The starting design was a 70-residue minibinder directed against a CopG family transcriptional regulator from Pseudomonadota.

Target sequence: MKTLIFSMALLTAASGVYAAEKSVTVYHDPNCGCCTGWVQHMRDAGYSVNAIRTADMSAIKQKLKVPAALASCHTAVVDDTGQIVEGHVPASVVDKLITKRSVTGVAAPGMPANSPGMGPMDGNLVTVDFSGQPFSRD

Starting binder sequence: SFMERMRELAKNNPPSEELFSEMKKAFEKLRAATDLSDPEKAKEFKKDKRQFSILMAEMVFEYQDLKDQQ

Computed backbone of the complex, before any changes:
Amino acid sequence: MKTLIFSMALLTAASGVYAAEKSVTVYHDPNCGCCTGWVQHMRDAGYSVNAIRTADMSAIKQKLKVPAALASCHTAVVDDTGQIVEGHVPASVVDKLITKRSVTGVAAPGMPANSPGMGPMDGNLVTVDFSGQPFSRD
Amino acid sequence: SFMERMRELAKNNPPSEELFSEMKKAFEKLRAATDLSDPEKAKEFKKDKRQFSILMAEMVFEYQDLKDQQ
Repeated sequence: MKTLIFSMALLTAASGVYAAEKSVTVYHDPNCGCCTGWVQHMRDAGYSVNAIRTADMSAIKQKLKVPAALASCHTAVVDDTGQIVEGHVPASVVDKLITKRSVTGVAAPGMPANSPGMGPMDGNLVTVDFSGQPFSRD
Repeated sequence: SFMERMRELAKNNPPSEELFSEMKKAFEKLRAATDLSDPEKAKEFKKDKRQFSILMAEMVFEYQDLKDQQ
């Protein structure tokens, strides 16, 4: 009688813990200073920010398919996902966007006074996705 | 103007599914009536679409707050 020894190799799926890189590339007009405060807000929240001076923001927005009605002073790309962040969007909202991969982009249209880099948030800053649907309130 | 009417509706009426439907219909009528091949009308419509998107988002979140209060 041959005894079968089952060696159950414990396959630990070592989930390599990928801390998703919190990294964005922002395109901004060199003659407009509004981006600086937003860049600092993002860096304070742990984002790596690569700022690119761009003479033709209209061309960048067209290439990245930013809806013209939702446009703001600067346009950023989430480096790992390709999702678009238009304007003074809070870092917590960018975190939310990354978890929602079907959403191609989010906007804080214009330069709202209650947006990061413009002034203190007051619980009334709204953002919309690129179809114009409500995305967040901060 | 269109946005003056929409802000007046929002000021005078609590947010509701019926109000949202009425405002969306008014916006679609504006879109349908606007000659977007005219650059000046397209520019004006773009401003209205931006402001309308912001107002609708504000009202949807206000509606959610009221529902949460029961």

The binder met the target through its third helix. At one end, binder Lys46 and Lys49 lay against a short target helix bearing Ala68 and Ala69, while binder Arg50 and Ile54 rested on Pro109 in a target loop. Farther along, binder Ala57, Glu58, Val60 and Phe61 covered the target surface around Val126 and Pro134, and binder Asp65 formed a salt bridge with target Arg137. All structures and changes in binding described here were computed, and none was measured.

## Step 1: V60Y

V60Y was predicted to be strongly beneficial and was carried forward. Binder Val60 had rested on target Pro134, and tyrosine kept the same partner. Aromatic rings stack well against proline, so the gain may have come from fuller coverage of an existing contact.

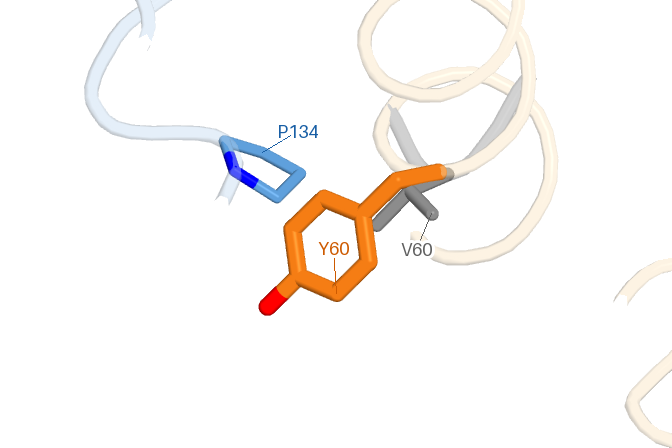
V60Y beside target Pro134, with the old side chain in gray, the new one in orange and the target residue in blue. These views use one predicted model apiece and draw its polar contacts as dashes; the text counts only contacts that most of the models share.

## Step 2: E58M+F61Q

This pair was predicted to be highly deleterious and was discarded. Binder Glu58 had touched target Val126, and binder Phe61 had spanned target Val126, Pro134, Ser136 and Arg137. The variant could not be placed reliably. Losing the broad aromatic contact was a plausible cause, but either mutation could have been responsible.

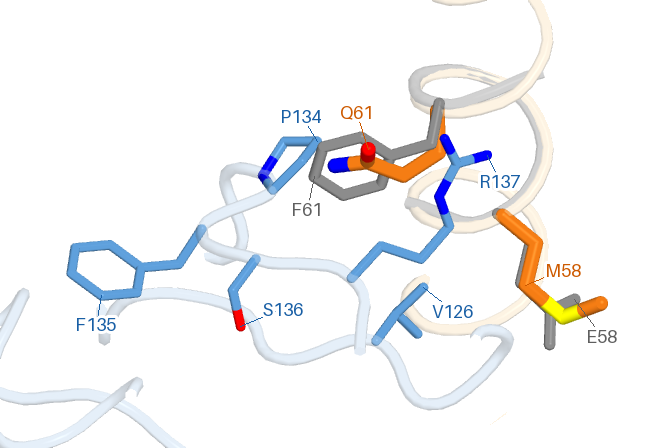
E58M+F61Q overlaid on the earlier pose, near target Val126, Pro134, Ser136 and Arg137.

## Step 3: K46Q+I54L

The prediction for K46Q+I54L was neutral, and the best design so far was unchanged. Binder Lys46 had lain against target Ala68 and Ala69; glutamine kept the first contact and hydrogen-bonded to the Ala69 backbone. Binder Leu54 met target Pro109 as isoleucine had. Both replacements appeared to preserve the original roles.

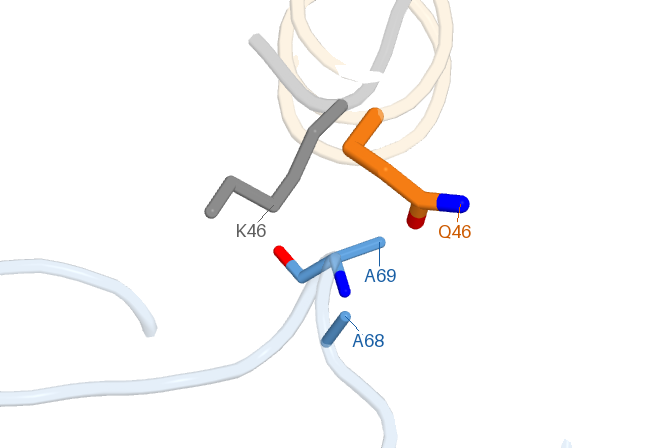
K46Q with target Ala68 and Ala69.

## Step 4: S53D+E62D

Together, S53D+E62D were predicted to be helpful, and both were retained. Binder Ser53 had only grazed target Leu70 and Val128, whereas aspartate settled against target Gly132. At binder position 62, shortening the acidic side chain turned a marginal contact with target Arg137 into a salt bridge. That pairing could explain the gain, although neither mutation was tested alone.

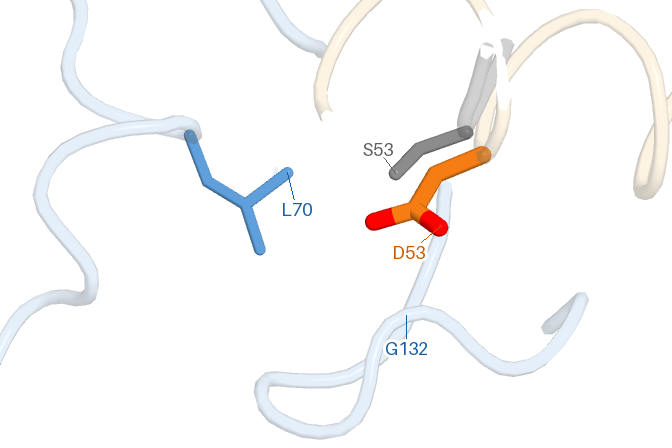
S53D with target Leu70 and Gly132.

## Step 5: E58L

On its own, E58L was predicted to be very harmful, and it was dropped. Binder Glu58 had leaned on target Val126, a seemingly suitable partner for leucine, yet no dependable bound arrangement emerged. Glutamate's charge or unbranched shape may have mattered; the contact alone did not explain the result.

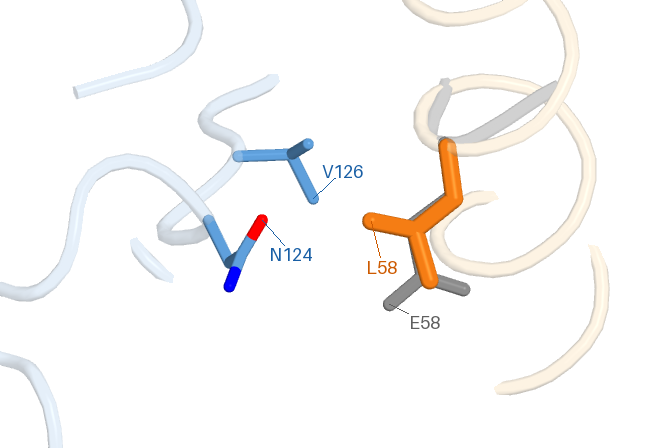
E58L superimposed on the earlier pose, with target Asn124 and Val126.

## Step 6: A57G+E58G

A57G+E58G was predicted to be severely deleterious and was rejected. Binder Ala57 had sat against target Val126 and Pro134, with binder Glu58 sharing the valine, and the variant's placement was uncertain. Adjacent glycines removed both side chains and probably also made the binding helix less stable.

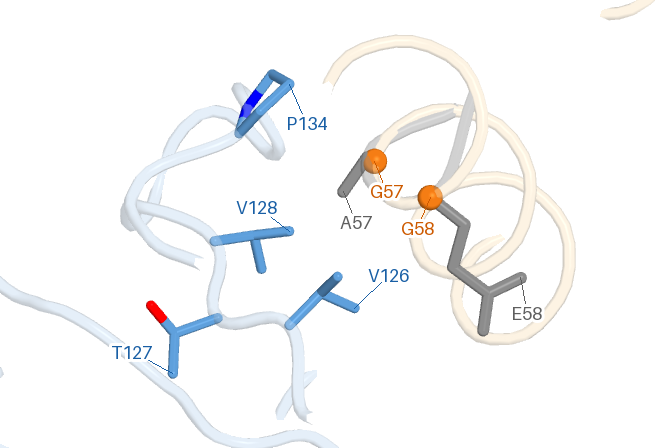
A57G+E58G overlaid on the earlier pose, with target Val126, Thr127, Val128 and Pro134.

## Step 7: A57V

A strongly harmful effect was predicted for A57V, so alanine stayed. Its methyl group had fitted against target Val126 and Pro134, but valine gave no trustworthy complex. A branched side chain may have been too bulky where the helix approached the target so closely.

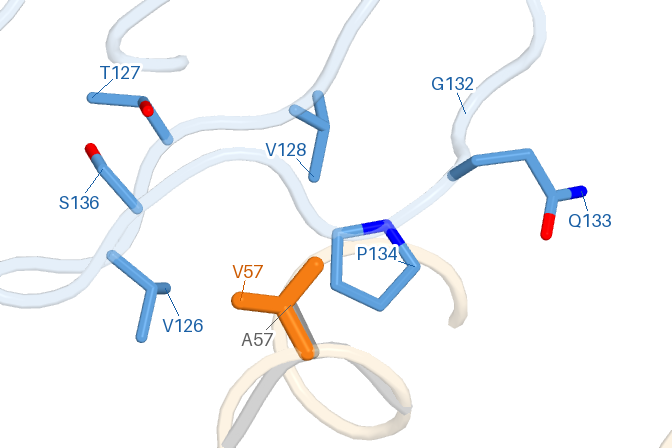
A57V superimposed on the earlier pose, among target residues including Val126, Val128 and Pro134.

## Step 8: D65W

D65W was predicted to be highly deleterious and was not kept. It removed the binder carboxylate at position 65 that had paired with target Arg137, and the binding mode became uncertain. Both the lost charge and the bulk of the indole could have contributed.

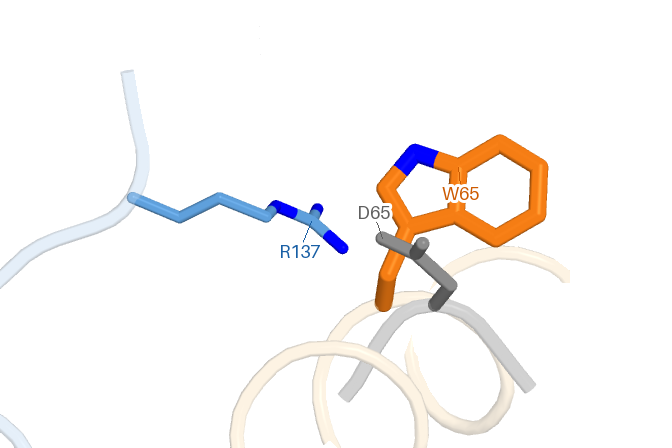
D65W overlaid on the earlier pose, beside target Arg137.

## Step 9: I54Y

The I54Y mutation was predicted to be very harmful and was set aside. Tyrosine kept isoleucine's contact with target Pro109, reached target Val126 and hydrogen-bonded to that valine's backbone. However, binder Ala57 lost its own contact with Val126. The larger ring may have made its new interactions at the expense of the helix's close fit.

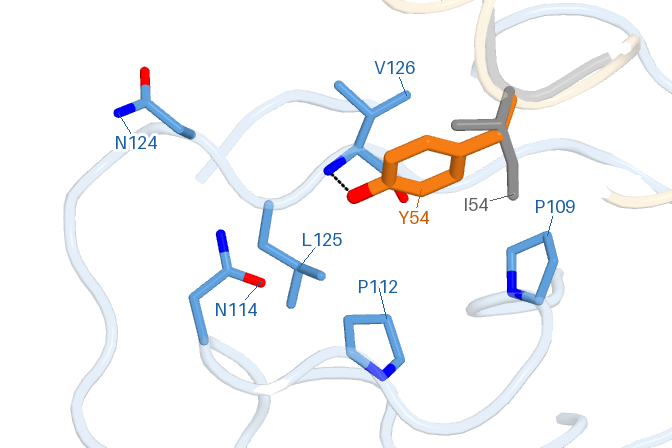
I54Y among target residues including Pro109, Leu125 and Val126.

## Step 10: D53R

D53R was predicted to be strongly deleterious, leaving aspartate in place. Both side chains touched target Gly132, so the contacts offered no clear explanation. Arginine's length or positive charge may have suited this site poorly.

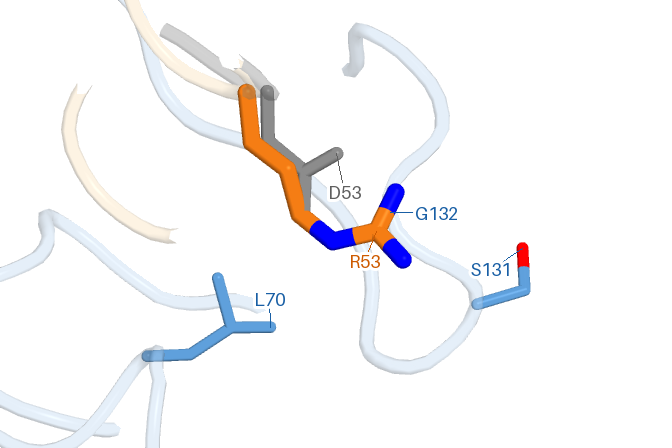
D53R with target Leu70, Ser131 and Gly132.

## Step 11: D53E+E58D

The exchange D53E+E58D was predicted to be severely harmful and was discarded. Binder Asp53 had contacted target Gly132, and binder Glu58 target Val126, but the variant could not be positioned with confidence. Because both charges were preserved, side-chain length probably mattered at one or both positions.

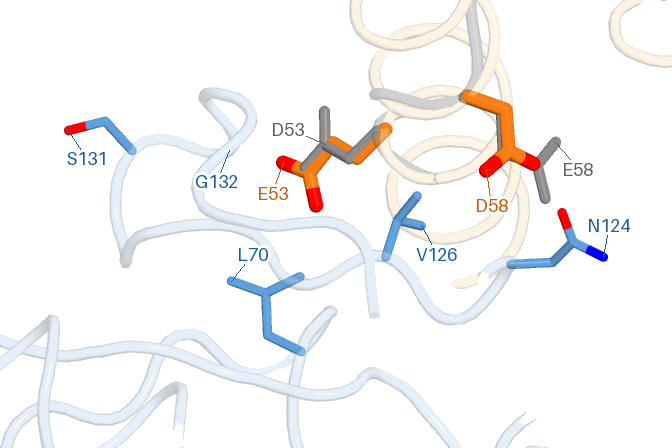
D53E+E58D overlaid on the earlier pose, near target Leu70, Val126 and Gly132.

## Step 12: D53I

D53I was predicted to be beneficial and became part of the best design so far. Aspartate had touched only target Gly132; isoleucine kept that contact and added target Leu70 and Val128. A branched hydrocarbon probably matched these nonpolar side chains better than a carboxylate, which is costly to remove from water.

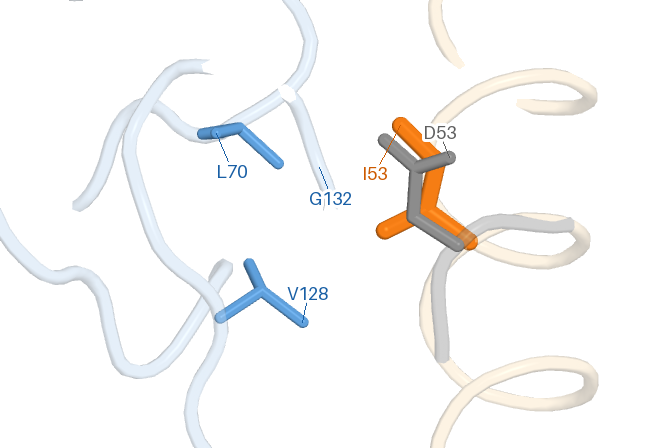
D53I with target Leu70, Val128 and Gly132.

## Step 13: D62E+Q64W

In combination, D62E+Q64W were predicted to be deleterious, and neither was adopted. Restoring glutamate at binder position 62 reduced the salt bridge with target Arg137 to a glancing contact. Binder position 64 had no persistent partner as either glutamine or tryptophan. The lost bridge was therefore the likelier cause, consistent with step 4, though an effect of tryptophan could not be excluded.

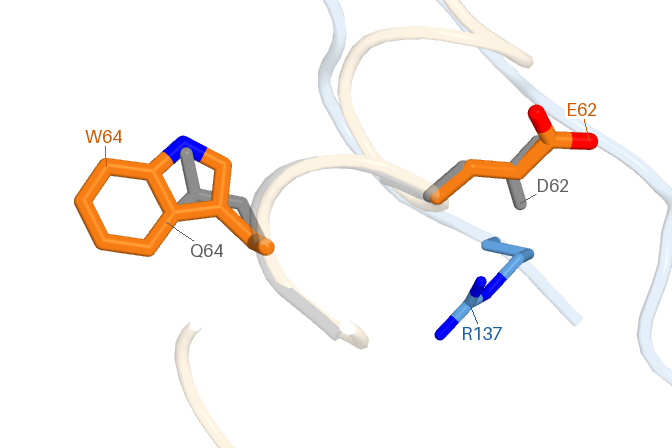
D62E+Q64W with target Arg137.

## Step 14: R50F+Y60L

R50F+Y60L was predicted to be highly harmful and was rejected. In the best design so far, binder Arg50 lay across target Ala69 and Pro109, and binder Tyr60 covered target Pro134. The variant had no reliable placement. Step 1 suggested that losing the tyrosine ring was costly, but replacing the flexible, charged arginine may also have mattered.

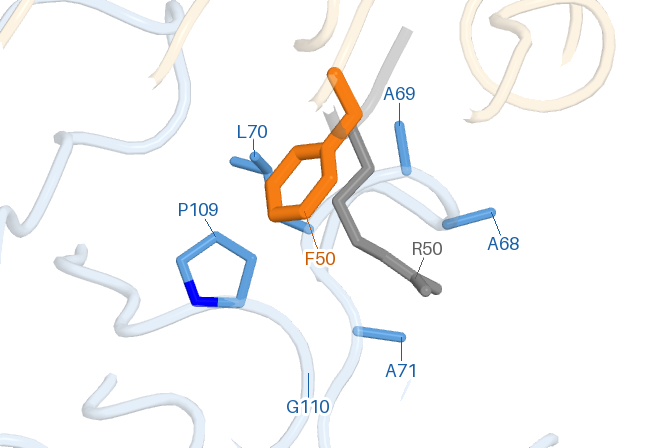
R50F superimposed on the earlier design, with target residues including Ala69 and Pro109.

## Step 15: P15V

P15V was predicted to be harmless but offered no clear gain, so proline remained. This binder loop position made no lasting contact with the target before or after the mutation, consistent with its small influence.

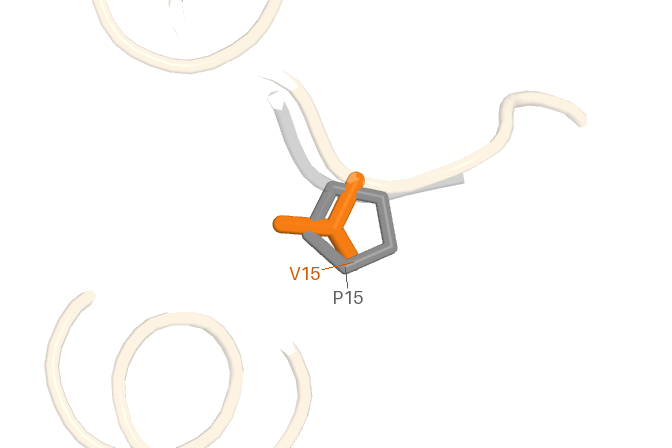
P15V in the binder, with no target residue near enough to be drawn.

## Step 16: I53V+D65L

A deleterious effect was predicted for I53V+D65L, which was not carried forward. Binder Val53 still touched target Val128 and Gly132 but no longer reached Leu70. Binder Leu65 merely brushed target Arg137, where aspartate had formed a salt bridge. Binder Phe61 gained a backbone hydrogen bond to that arginine, apparently too little to compensate. The costs of the two mutations could not be separated.

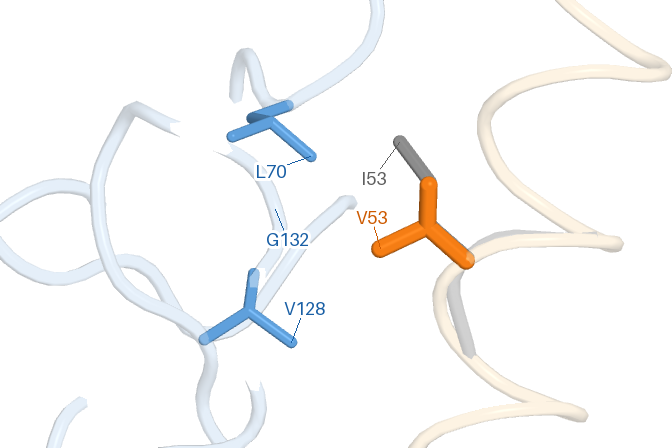
I53V with target Leu70, Val128 and Gly132.

## Final design and target preferences

The best design overall carried S53I+V60Y+E62D, a combination predicted to be strongly beneficial relative to the start, and its interface was modelled with confidence.

Final binder sequence: SFMERMRELAKNNPPSEELFSEMKKAFEKLRAATDLSDPEKAKEFKKDKRQFIILMAEMYFDYQDLKDQQ

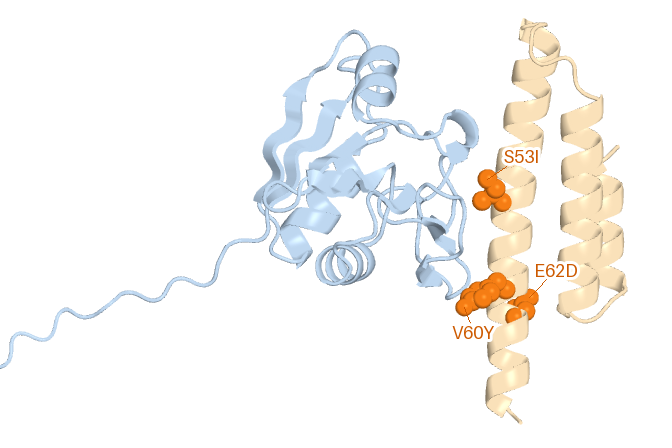
The final complex, with the target in pale blue, the binder in pale orange and the side chains of S53I+V60Y+E62D as orange spheres.

The predictions favored a closely seated helix with a largely nonpolar middle and an acidic end. Binder position 53 did best with isoleucine, which reached target Leu70 and Val128, and position 60 with tyrosine against target Pro134. Binder Phe61 made broad aromatic contact nearby, although it was never varied alone. Aspartates at binder positions 62 and 65 both paired with target Arg137. Beside target Val126, the predictions favored a small alanine at binder position 57 and glutamate at 58.

Glutamine at binder position 46 and leucine at 54 were tolerated together. The predictions argued against added bulk at 57, tyrosine at 54, arginine at 53, replacement of Glu58, and changes that gave up either salt bridge to target Arg137.